The target is an antirestriction protein from Kribbella, or possibly one domain of it, and the binder is a 63-residue minibinder.

Target sequence: MSDAMVWVGCLACYNGGDLVGEWFDAGDAPTETTGENEFDARVKVPSEHITEAHEELWVMDTDGMPESREMSPDEANRIGAFLNEIESHDRLTTEAVRMYAQWAGVAFVDVDLRRCDDAYRGEWDSEVDFAQDYADDFLDREQPWPLNHIDWDAATEDFMQDYWSGEDPSGMVHIWDAH

Starting binder sequence: MKRRFRDDERDLEERVRPQLRFLKILPSHLPGSAVAKDGKSLKEVDEYFKARREKVIEKVKKK

The predicted pose of the binder on its target:
């Protein structure tokens, strides 16, 4: 289970100037209230607020979510469920999936995690480091000639046409097979 | 930091296609002046990379 959390509160209380709500796991957010005790027992509200006017719940704060914004509880549950699905892929992190989504031009929660995982080649110090490691399968880099004369920067640039790469804030290069 | 992943689950033919492509790229980025300075010829470079391509192709045939 991911550590993502959402603060779900009564929208009517918020509009009236009061913060009434509680933190929940992103995938387990209450979506509605019921009857005269229309709030889930996990949403702690004053009894005077348990009326039809206090039926709407809203996510007003987040922690550990891919985006820091307000949203519906249903949307929070979708995102939380997707974050939990990412955790079932040992090779993937939320950051890697987010980078892949930006490159692929799809919404974060719409990423095909199997395709993302299959394409992912990991974290590297540089594109050249990746290209040289890849070459180890069919070259003997300990044999200096003729590999010692190769312009590896130029060769890597050509090779990387089959790949997409992105740099994270720490300076590590993440690489995906672009096909 | 060292999270590096091989492509072990793909079809063998798909795995060797990028290797063959890279084996075409590498000699195009090898300056002829450096080869001549070592007393070698472009024919020797061609023979080196031809042998490596043949080894990669042989892996597919043994599948």
């Amino acid at each position: 289970m991911s550590d993502a959390m959402v603060w779900v509160g009564c929208l009517a209380c918020y509009n009236g100037g009061d913060l009434v709500g509680e933190w929940f796991d992103a995938g387990d957010a209450p979506t509605e209230t019921t009857g005269e005790n229309e709030f889930d027992a996990r949403v702690k509200v004053p009894s005077e607020h348990i009326t039809e006017a206090h039926e709407e719940l809203w996510v007003m704060d987040t922690d550990g979510m891919p985006e820091s914004r307000e949203m519906s509880p249903d949307e929070a549950n979708r995102i939380g469920a997707f974050l939990n699905e990412i955790e079932s892929h040992d090779r993937l992190t939320t950051e890697a999936v987010r980078m892949y989504a930006q490159w692929a031009g799809v919404a974060f929660v719409d990423v095909d995690l199997r395709r993302c995982d299959d394409a992912y080649r990991g974290e590297w110090d540089s594109e050249v480091d990746f290209a040289q490691d890849y070459a180890d399968d069919f070259l003997d880099r300990e044999q200096p000639w003729p590999l010692n004369h190769i312009d590896w920067d130029a060769a890597t640039e050509d090779f990387m046409q089959d790949y997409w790469s992105g740099e994270d804030p720490s300076g590590m290069v993440h690489i995906w097979d672009a096909h | 930091m060292k999270r590096r992943f091989r492509d072990d689950e793909r079809d063998l033919e798909e795995r060797v296609r990028p290797q063959l492509r890279f084996l075409k790229i590498l000699p195009s980025h090898l300056p002829g002046s450096a080869v001549a300075k070592d007393g070698k010829s472009l024919k020797e470079v061609d023979e080196y990379f031809k042998a490596r391509r043949e080894k990669v192709i042989e892996k597919v045939k043994k599948k």

The site is a largely helical surface on which the target's Tyr134, Phe138, Trp145, Pro146, Leu147, Ile150, Trp152 and Phe159 lie among acidic residues such as Asp133, Asp137, Asp158 and Asp162. The binder lays its first helix across this surface, while its second and third helices meet the region around Trp145. All structures and outcomes here are computed, so every statement about binding is a prediction rather than a measurement. Each mutant is compared with the parent, the best design up to that point.

## Mutant 1: Ile25Val/Leu26His/Pro31Arg

Ile25Val/Leu26His/Pro31Arg underperforms the starting design in silico by a wide margin. In the parent, Ile25 of the first helix rests on the target's Ala155, Asp158 and Phe159, its neighbour Leu26 lies against Ile150 and Trp152, and Pro31, in the following loop, only grazes His149. The mutant has no reliable bound arrangement. Placing a polar histidine on a hydrophobic patch is a plausible cause, but the three mutations cannot be separated.

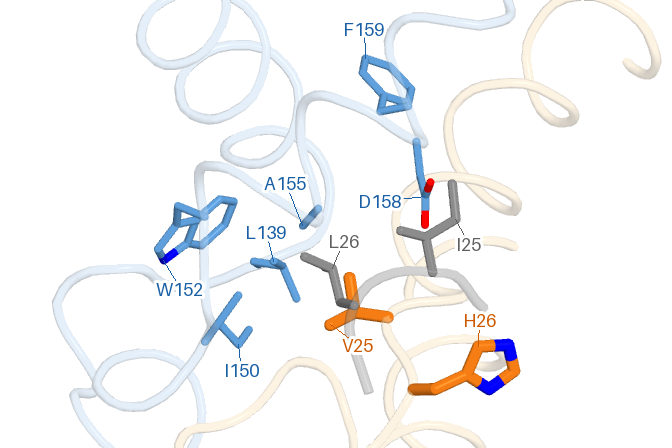
Leu26His and Ile25Val on the parent's pose near target Ile150, Trp152, Ala155 and Phe159, with old side chains gray, new ones orange and target residues blue. In every panel, a dashed line is a polar contact in that particular model; the text goes by what most predictions agree on, which may be fewer bonds.

## Mutant 2: Phe5Gln/Pro18Val/Arg52Gln

With Phe5Gln/Pro18Val/Arg52Gln, predicted affinity increases. In the first helix, Val18 keeps the proline's contact with the target's Tyr134 and also reaches Phe159. Gln5 makes no lasting contact, whereas Phe5 lay against the target's Arg91, Tyr120, Arg121 and Gly122, and the binder's Arg3 loses its backbone-directed hydrogen bonds to Asp90, Arg91 and Glu123. Position 52, in the third helix, skims the target's Phe138 before and after, but no longer brushes Asp140.

Valine may help by covering more aromatic surface and restoring the helical backbone NH that proline lacks, although no mutant isolates it. All three mutations are carried forward in the new parent.

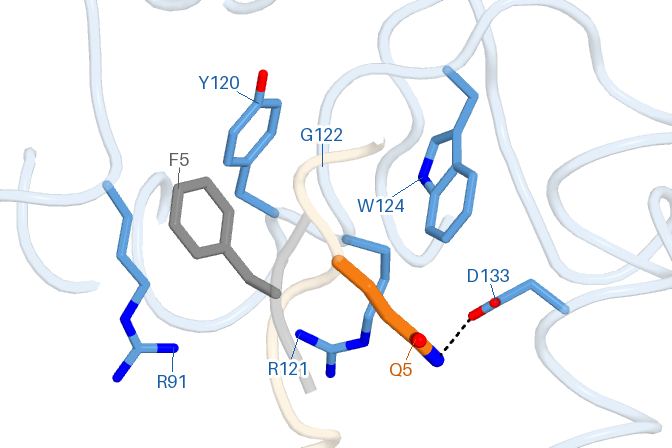
Phe5Gln with target Arg91, Tyr120, Arg121 and Gly122.

## Mutant 3: Asp38Leu

Asp38Leu is predicted to be deleterious. Asp38, in the binder's second helix, lies against the target's Trp145 and His149 and forms a hydrogen bond with the histidine. Leucine touches the same residues but has no polar group to keep that bond, which probably accounts for the decline. The parent retains Asp38.

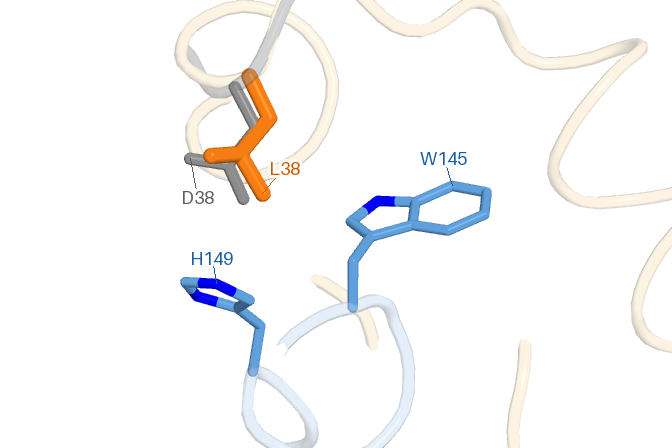
Asp38Leu with target Trp145 and His149, the parent overlaid on the mutant's pose.

## Mutant 4: Phe22Leu

The modelled interface improves with Phe22Leu. In the parent, this first-helix phenylalanine contacts the target's Ala131, Trp152 and Phe159. Leucine keeps Phe159 and exchanges the others for Tyr134 and Ala135. The position remains hydrophobic, and a smaller, more flexible side chain may settle between the target's aromatic rings more easily than another rigid ring. This mutant becomes the parent.

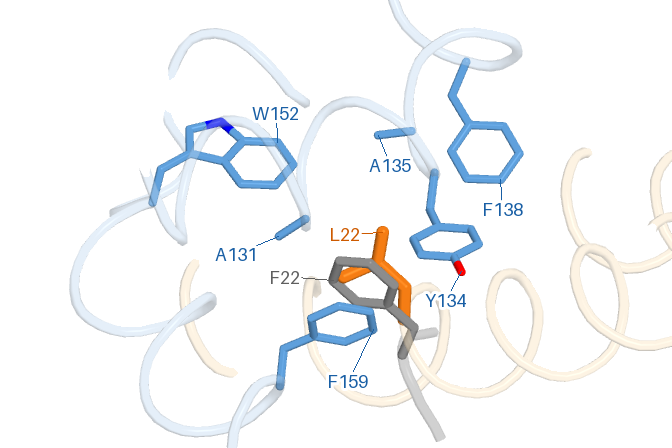
Phe22Leu with target Ala131, Tyr134, Ala135, Trp152 and Phe159.

## Mutant 5: His29Asn

Predicted affinity decreases sharply with His29Asn. His29, at the end of the binder's first helix, rests on the target's Ala154 and Ala155, hydrogen-bonds to Asp158 and makes a main-chain hydrogen bond with Asp151. The mutant cannot be placed on the target with confidence. Asparagine can also donate hydrogen bonds, but it is shorter and has no ring, so it may be unable to cover the alanines while reaching the aspartate. His29 stays.

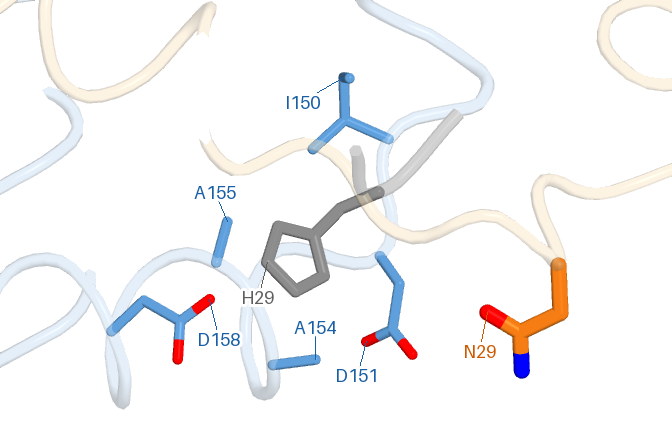
His29Asn on the parent's pose, with target Asp151, Ala154, Ala155 and Asp158.

## Mutant 6: Lys59Arg

Lys59Arg is predicted to be strongly deleterious. Lys59, in the third helix, forms a salt bridge with the target's Asp137. Arginine carries the same charge yet finds no stable partner, and the binder's Val56 also leaves the target's Phe138. The bulkier guanidinium group may not suit the geometry of this bridge, though the contacts do not fully explain so large an effect. The mutation is dropped.

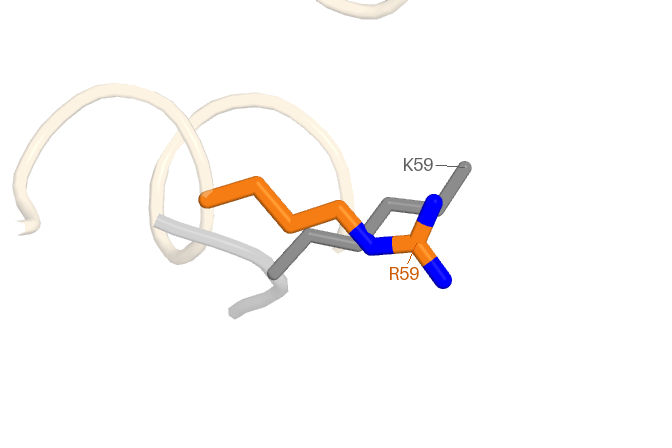
Lys59Arg, the parent overlaid on the mutant's pose, with no target residue near enough to be drawn.

## Mutant 7: Leu26Ile

The modelled interface deteriorates severely with Leu26Ile. The parent's Leu26 sits against the target's Ile150 and Trp152, whereas the mutant has no dependable binding mode. The two side chains match in size and are similarly hydrophobic, which points to shape: isoleucine branches next to the backbone and may not present the same surface to this patch. Leucine is kept.

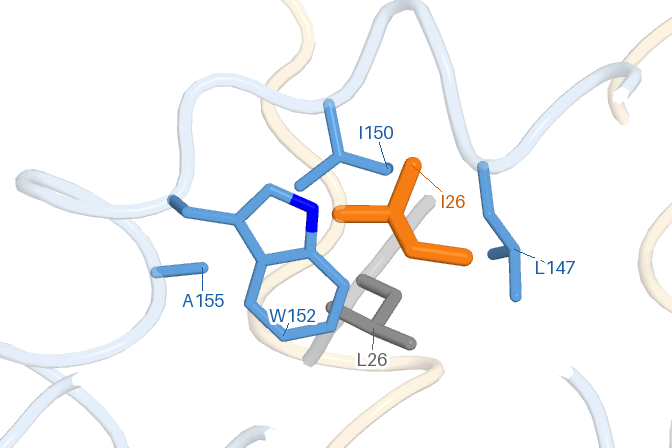
Leu26Ile on the parent's pose, with target Leu147, Ile150, Trp152 and Ala155.

## Mutant 8: Tyr48Leu

Tyr48Leu markedly underperforms the parent in silico. From the third helix, Tyr48 lies on the target's Pro146 and Leu147 and hydrogen-bonds to the backbone of Phe138. Leucine touches only Trp145, and the binder shifts on the target. Its Arg15 loses a salt bridge and a hydrogen bond to the target's Asp133, and its Asp38 no longer packs against His149. A large ring here may help hold the whole binder in register, and the parent keeps its tyrosine.

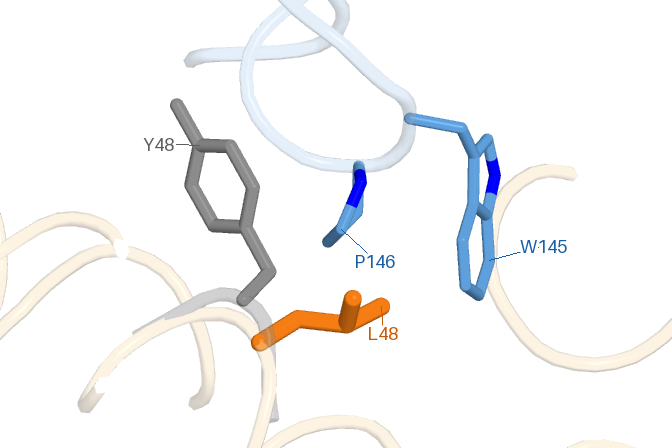
Tyr48Leu with target Trp145 and Pro146, the parent overlaid on the mutant's pose.

## Mutant 9: Arg4Lys

Arg4Lys is predicted to be neutral. Arg4, in the binder's N-terminal loop, forms a salt bridge with the target's Asp90, while lysine makes no persistent contact. This peripheral ion pair seems to contribute little, perhaps because it is exposed to solvent. The parent is unchanged.

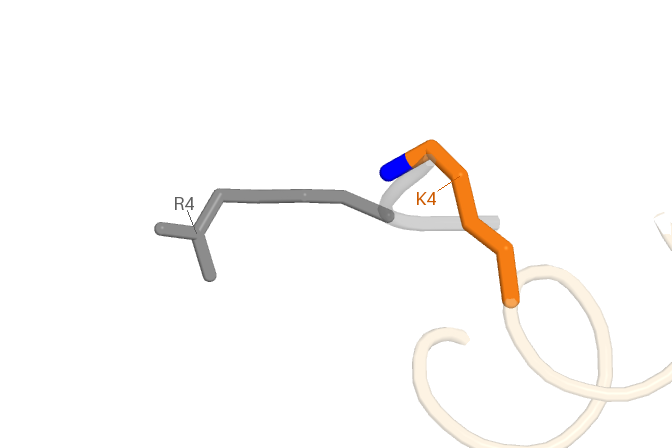
Arg4Lys, the parent overlaid on the mutant's pose, with no target residue near enough to be drawn.

## Mutant 10: Leu30Glu

Leu30Glu brings a large decrease in predicted affinity. Leu30, in the loop after the first helix, nestles against the target's Pro146, His149 and Ile150. With glutamate, no convincing complex emerges. The mutation removes hydrophobic surface and brings a negative charge to an already acidic target, and either could be responsible. It is not retained.

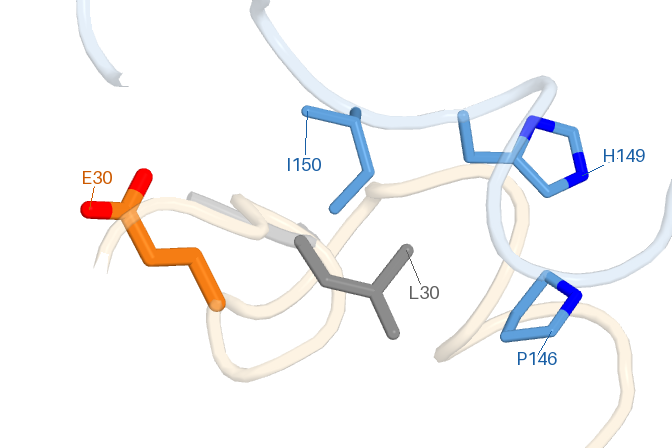
Leu30Glu on the parent's pose, with target Pro146, His149 and Ile150.

## Mutant 11: Leu26Met

Leu26Met performs far below the parent in silico. Leucine's contacts with the target's Ile150 and Trp152 give way to an uncertain placement of the whole binder. Methionine is hydrophobic and unbranched, so the branching of isoleucine cannot be the only difficulty at this position. The patch appears to need the particular forked tip of leucine, which stays.

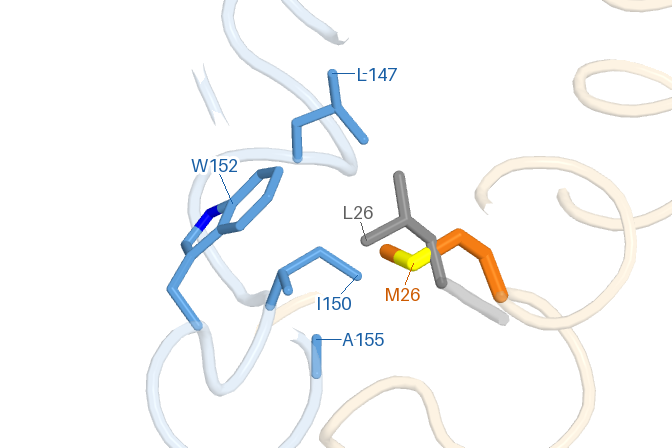
Leu26Met on the parent's pose, with target Leu147, Ile150, Trp152 and Ala155.

## Mutant 12: Ala34Val/Asp38Gln/Tyr48Val

The modelled interface deteriorates with Ala34Val/Asp38Gln/Tyr48Val. In the second helix, Val34 adds the target's Trp145 to the alanine's contact with His149, while Gln38 keeps Trp145 but loses His149 and its hydrogen bond. Val48 still touches the target's Pro146 but gives up Leu147 and the bond to the Phe138 backbone. Elsewhere, the binder's Gln5, Leu22 and Val45 gain contacts with Arg121, Trp152 and Pro146, respectively.

The losses at positions 38 and 48 echo the earlier single mutants and may outweigh these gains, but the effect of each mutation is unresolved. None is carried forward.

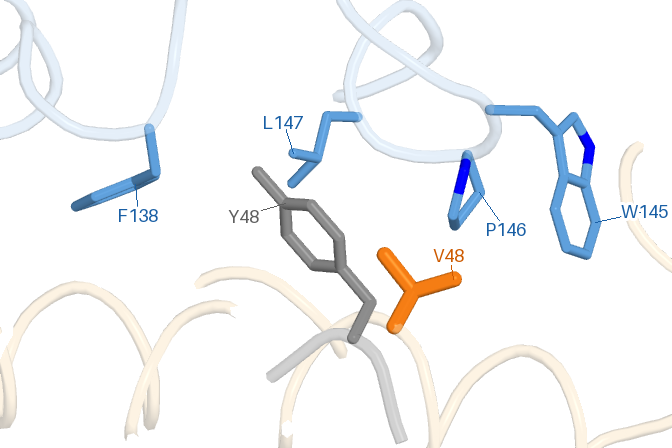
Tyr48Val with target Phe138, Trp145, Pro146 and Leu147.

## Mutant 13: Leu23Met

Leu23Met leaves predicted affinity essentially unchanged. Both side chains extend from the first helix onto the target's Phe138. The binder's Arg15 gains a salt bridge with Asp137, while its Val56 loses contact with Phe138. Position 23 appears less demanding about shape than position 26, but with no clear gain, the parent keeps leucine.

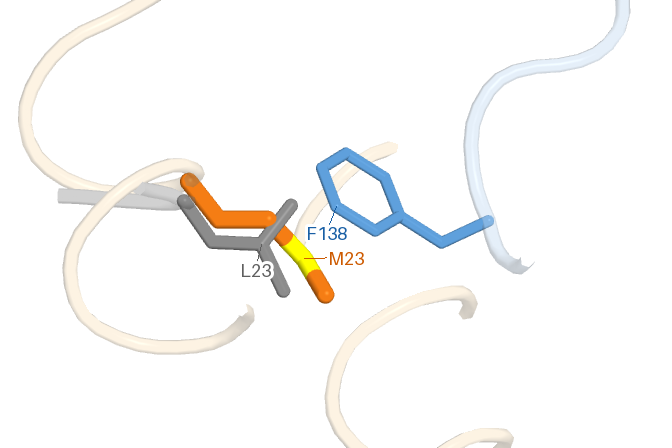
Leu23Met with target Phe138.

## Mutant 14: Leu30Thr

Leu30Thr is predicted to be highly deleterious. Leucine fills the space beside the target's Pro146, His149 and Ile150, and with threonine the bound orientation is poorly defined. Because threonine is uncharged, repulsion alone is unlikely to explain the sensitivity of this position. Loss of leucine's hydrophobic surface would account for both this result and Leu30Glu. Leu30 remains.

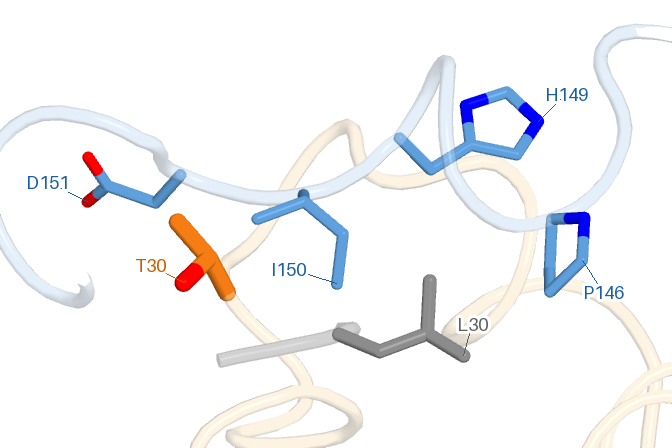
Leu30Thr on the parent's pose, with target Pro146, His149, Ile150 and Asp151.

## Mutant 15: Ile25Trp

Ile25Trp underperforms in silico. Isoleucine spans the target's Ala155, Asp158 and Phe159, whereas tryptophan contacts only Asp158. The binder's nearby Arg21 trades its hydrogen bond to the Asp158 backbone for one to Tyr163. The indole is probably too bulky to reach the nonpolar surface that isoleucine covers, and it is not adopted.

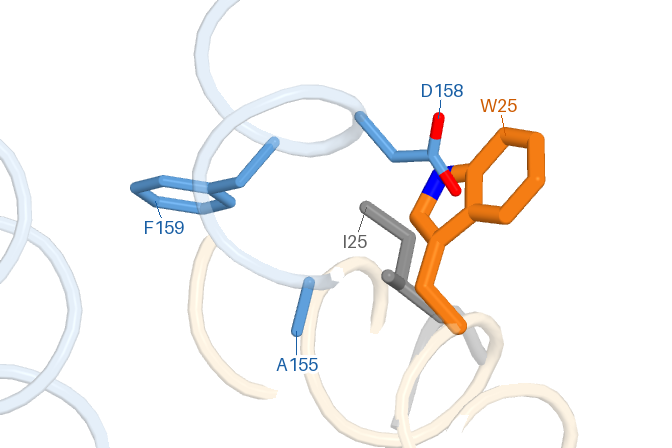
Ile25Trp with target Ala155, Asp158 and Phe159.

## Mutant 16: Ile25Leu

With Ile25Leu, predicted affinity decreases steeply. Leucine preserves the contacts with the target's Ala155 and Asp158 but, like tryptophan, misses Phe159. This suggests that the shape of isoleucine is what reaches that ring, although the contacts do not explain why leucine fares worse than tryptophan. The parent retains Ile25.

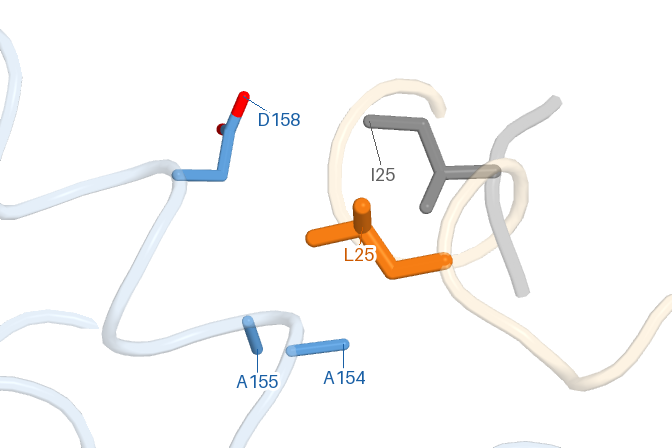
Ile25Leu with target Ala154, Ala155 and Asp158, the parent overlaid on the mutant's pose.

## Mutant 17: Tyr48Trp

Tyr48Trp performs on a par with the parent in silico. Tryptophan keeps the target's Pro146 and Leu147 and adds Trp145, but lacks the hydrogen bond to the Phe138 backbone. Farther away, the binder's Gln5 touches Gly122, its Arg6 pairs with Asp133, and its Arg10 comes near the like-charged Arg121. Set beside the leucine and valine mutants, this suggests that aromatic coverage of Pro146 and Leu147 matters more than the tyrosine hydroxyl. The parent is not replaced.

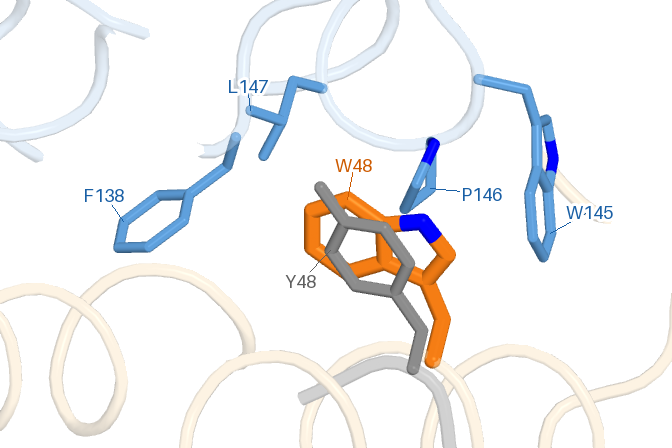
Tyr48Trp with target Phe138, Trp145, Pro146 and Leu147.

## The resulting design and its interface

The best design overall is mutant 4, which carries Phe5Gln/Pro18Val/Phe22Leu/Arg52Gln. It outperforms the starting design in silico, and its interface is modelled with confidence.

Final binder sequence: MKRRQRDDERDLEERVRVQLRLLKILPSHLPGSAVAKDGKSLKEVDEYFKAQREKVIEKVKKK

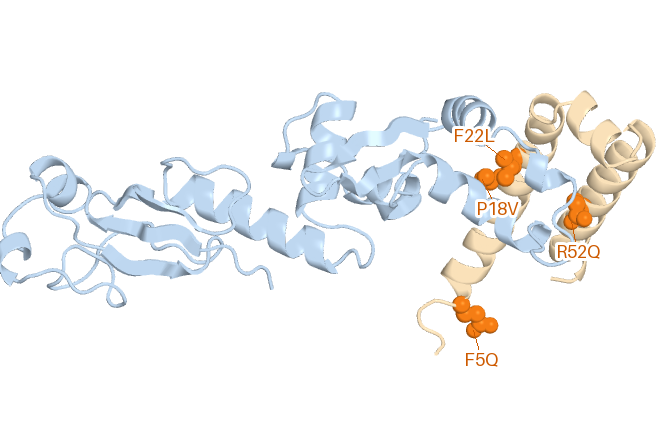
The final complex, with the target pale blue, the binder pale orange and the side chains that differ from the start as orange spheres.

The predictions favor a closely fitted hydrophobic strip along the binder's first helix and the loop after it. It consists of Ile25 on the target's Ala155 and Phe159, Leu26 on Ile150 and Trp152, and Leu30 on Pro146, His149 and Ile150. Leucine is preferred to phenylalanine at binder position 22, beside the target's Tyr134 and Phe159. Val18 meets the same rings, though it was tested only alongside other mutations. Binder position 23 accepts leucine or methionine against the target's Phe138, and position 48 calls for a large aromatic side chain over Pro146 and Leu147.

Around this core, the predictions favor keeping the binder's His29 paired with the target's Asp158, Asp38 with His149, and Lys59 with Asp137. The binder's Arg15 and Arg21 also form salt bridges with Asp133 and Asp162, but were never mutated. The N-terminal contacts appear more expendable. The changes to avoid are polar residues at binder position 30, smaller aliphatic ones at 48, added bulk at 25 and loss of the hydrogen bond at 38. Even conservative swaps at positions 25, 26, 29 and 59 are predicted to weaken binding greatly.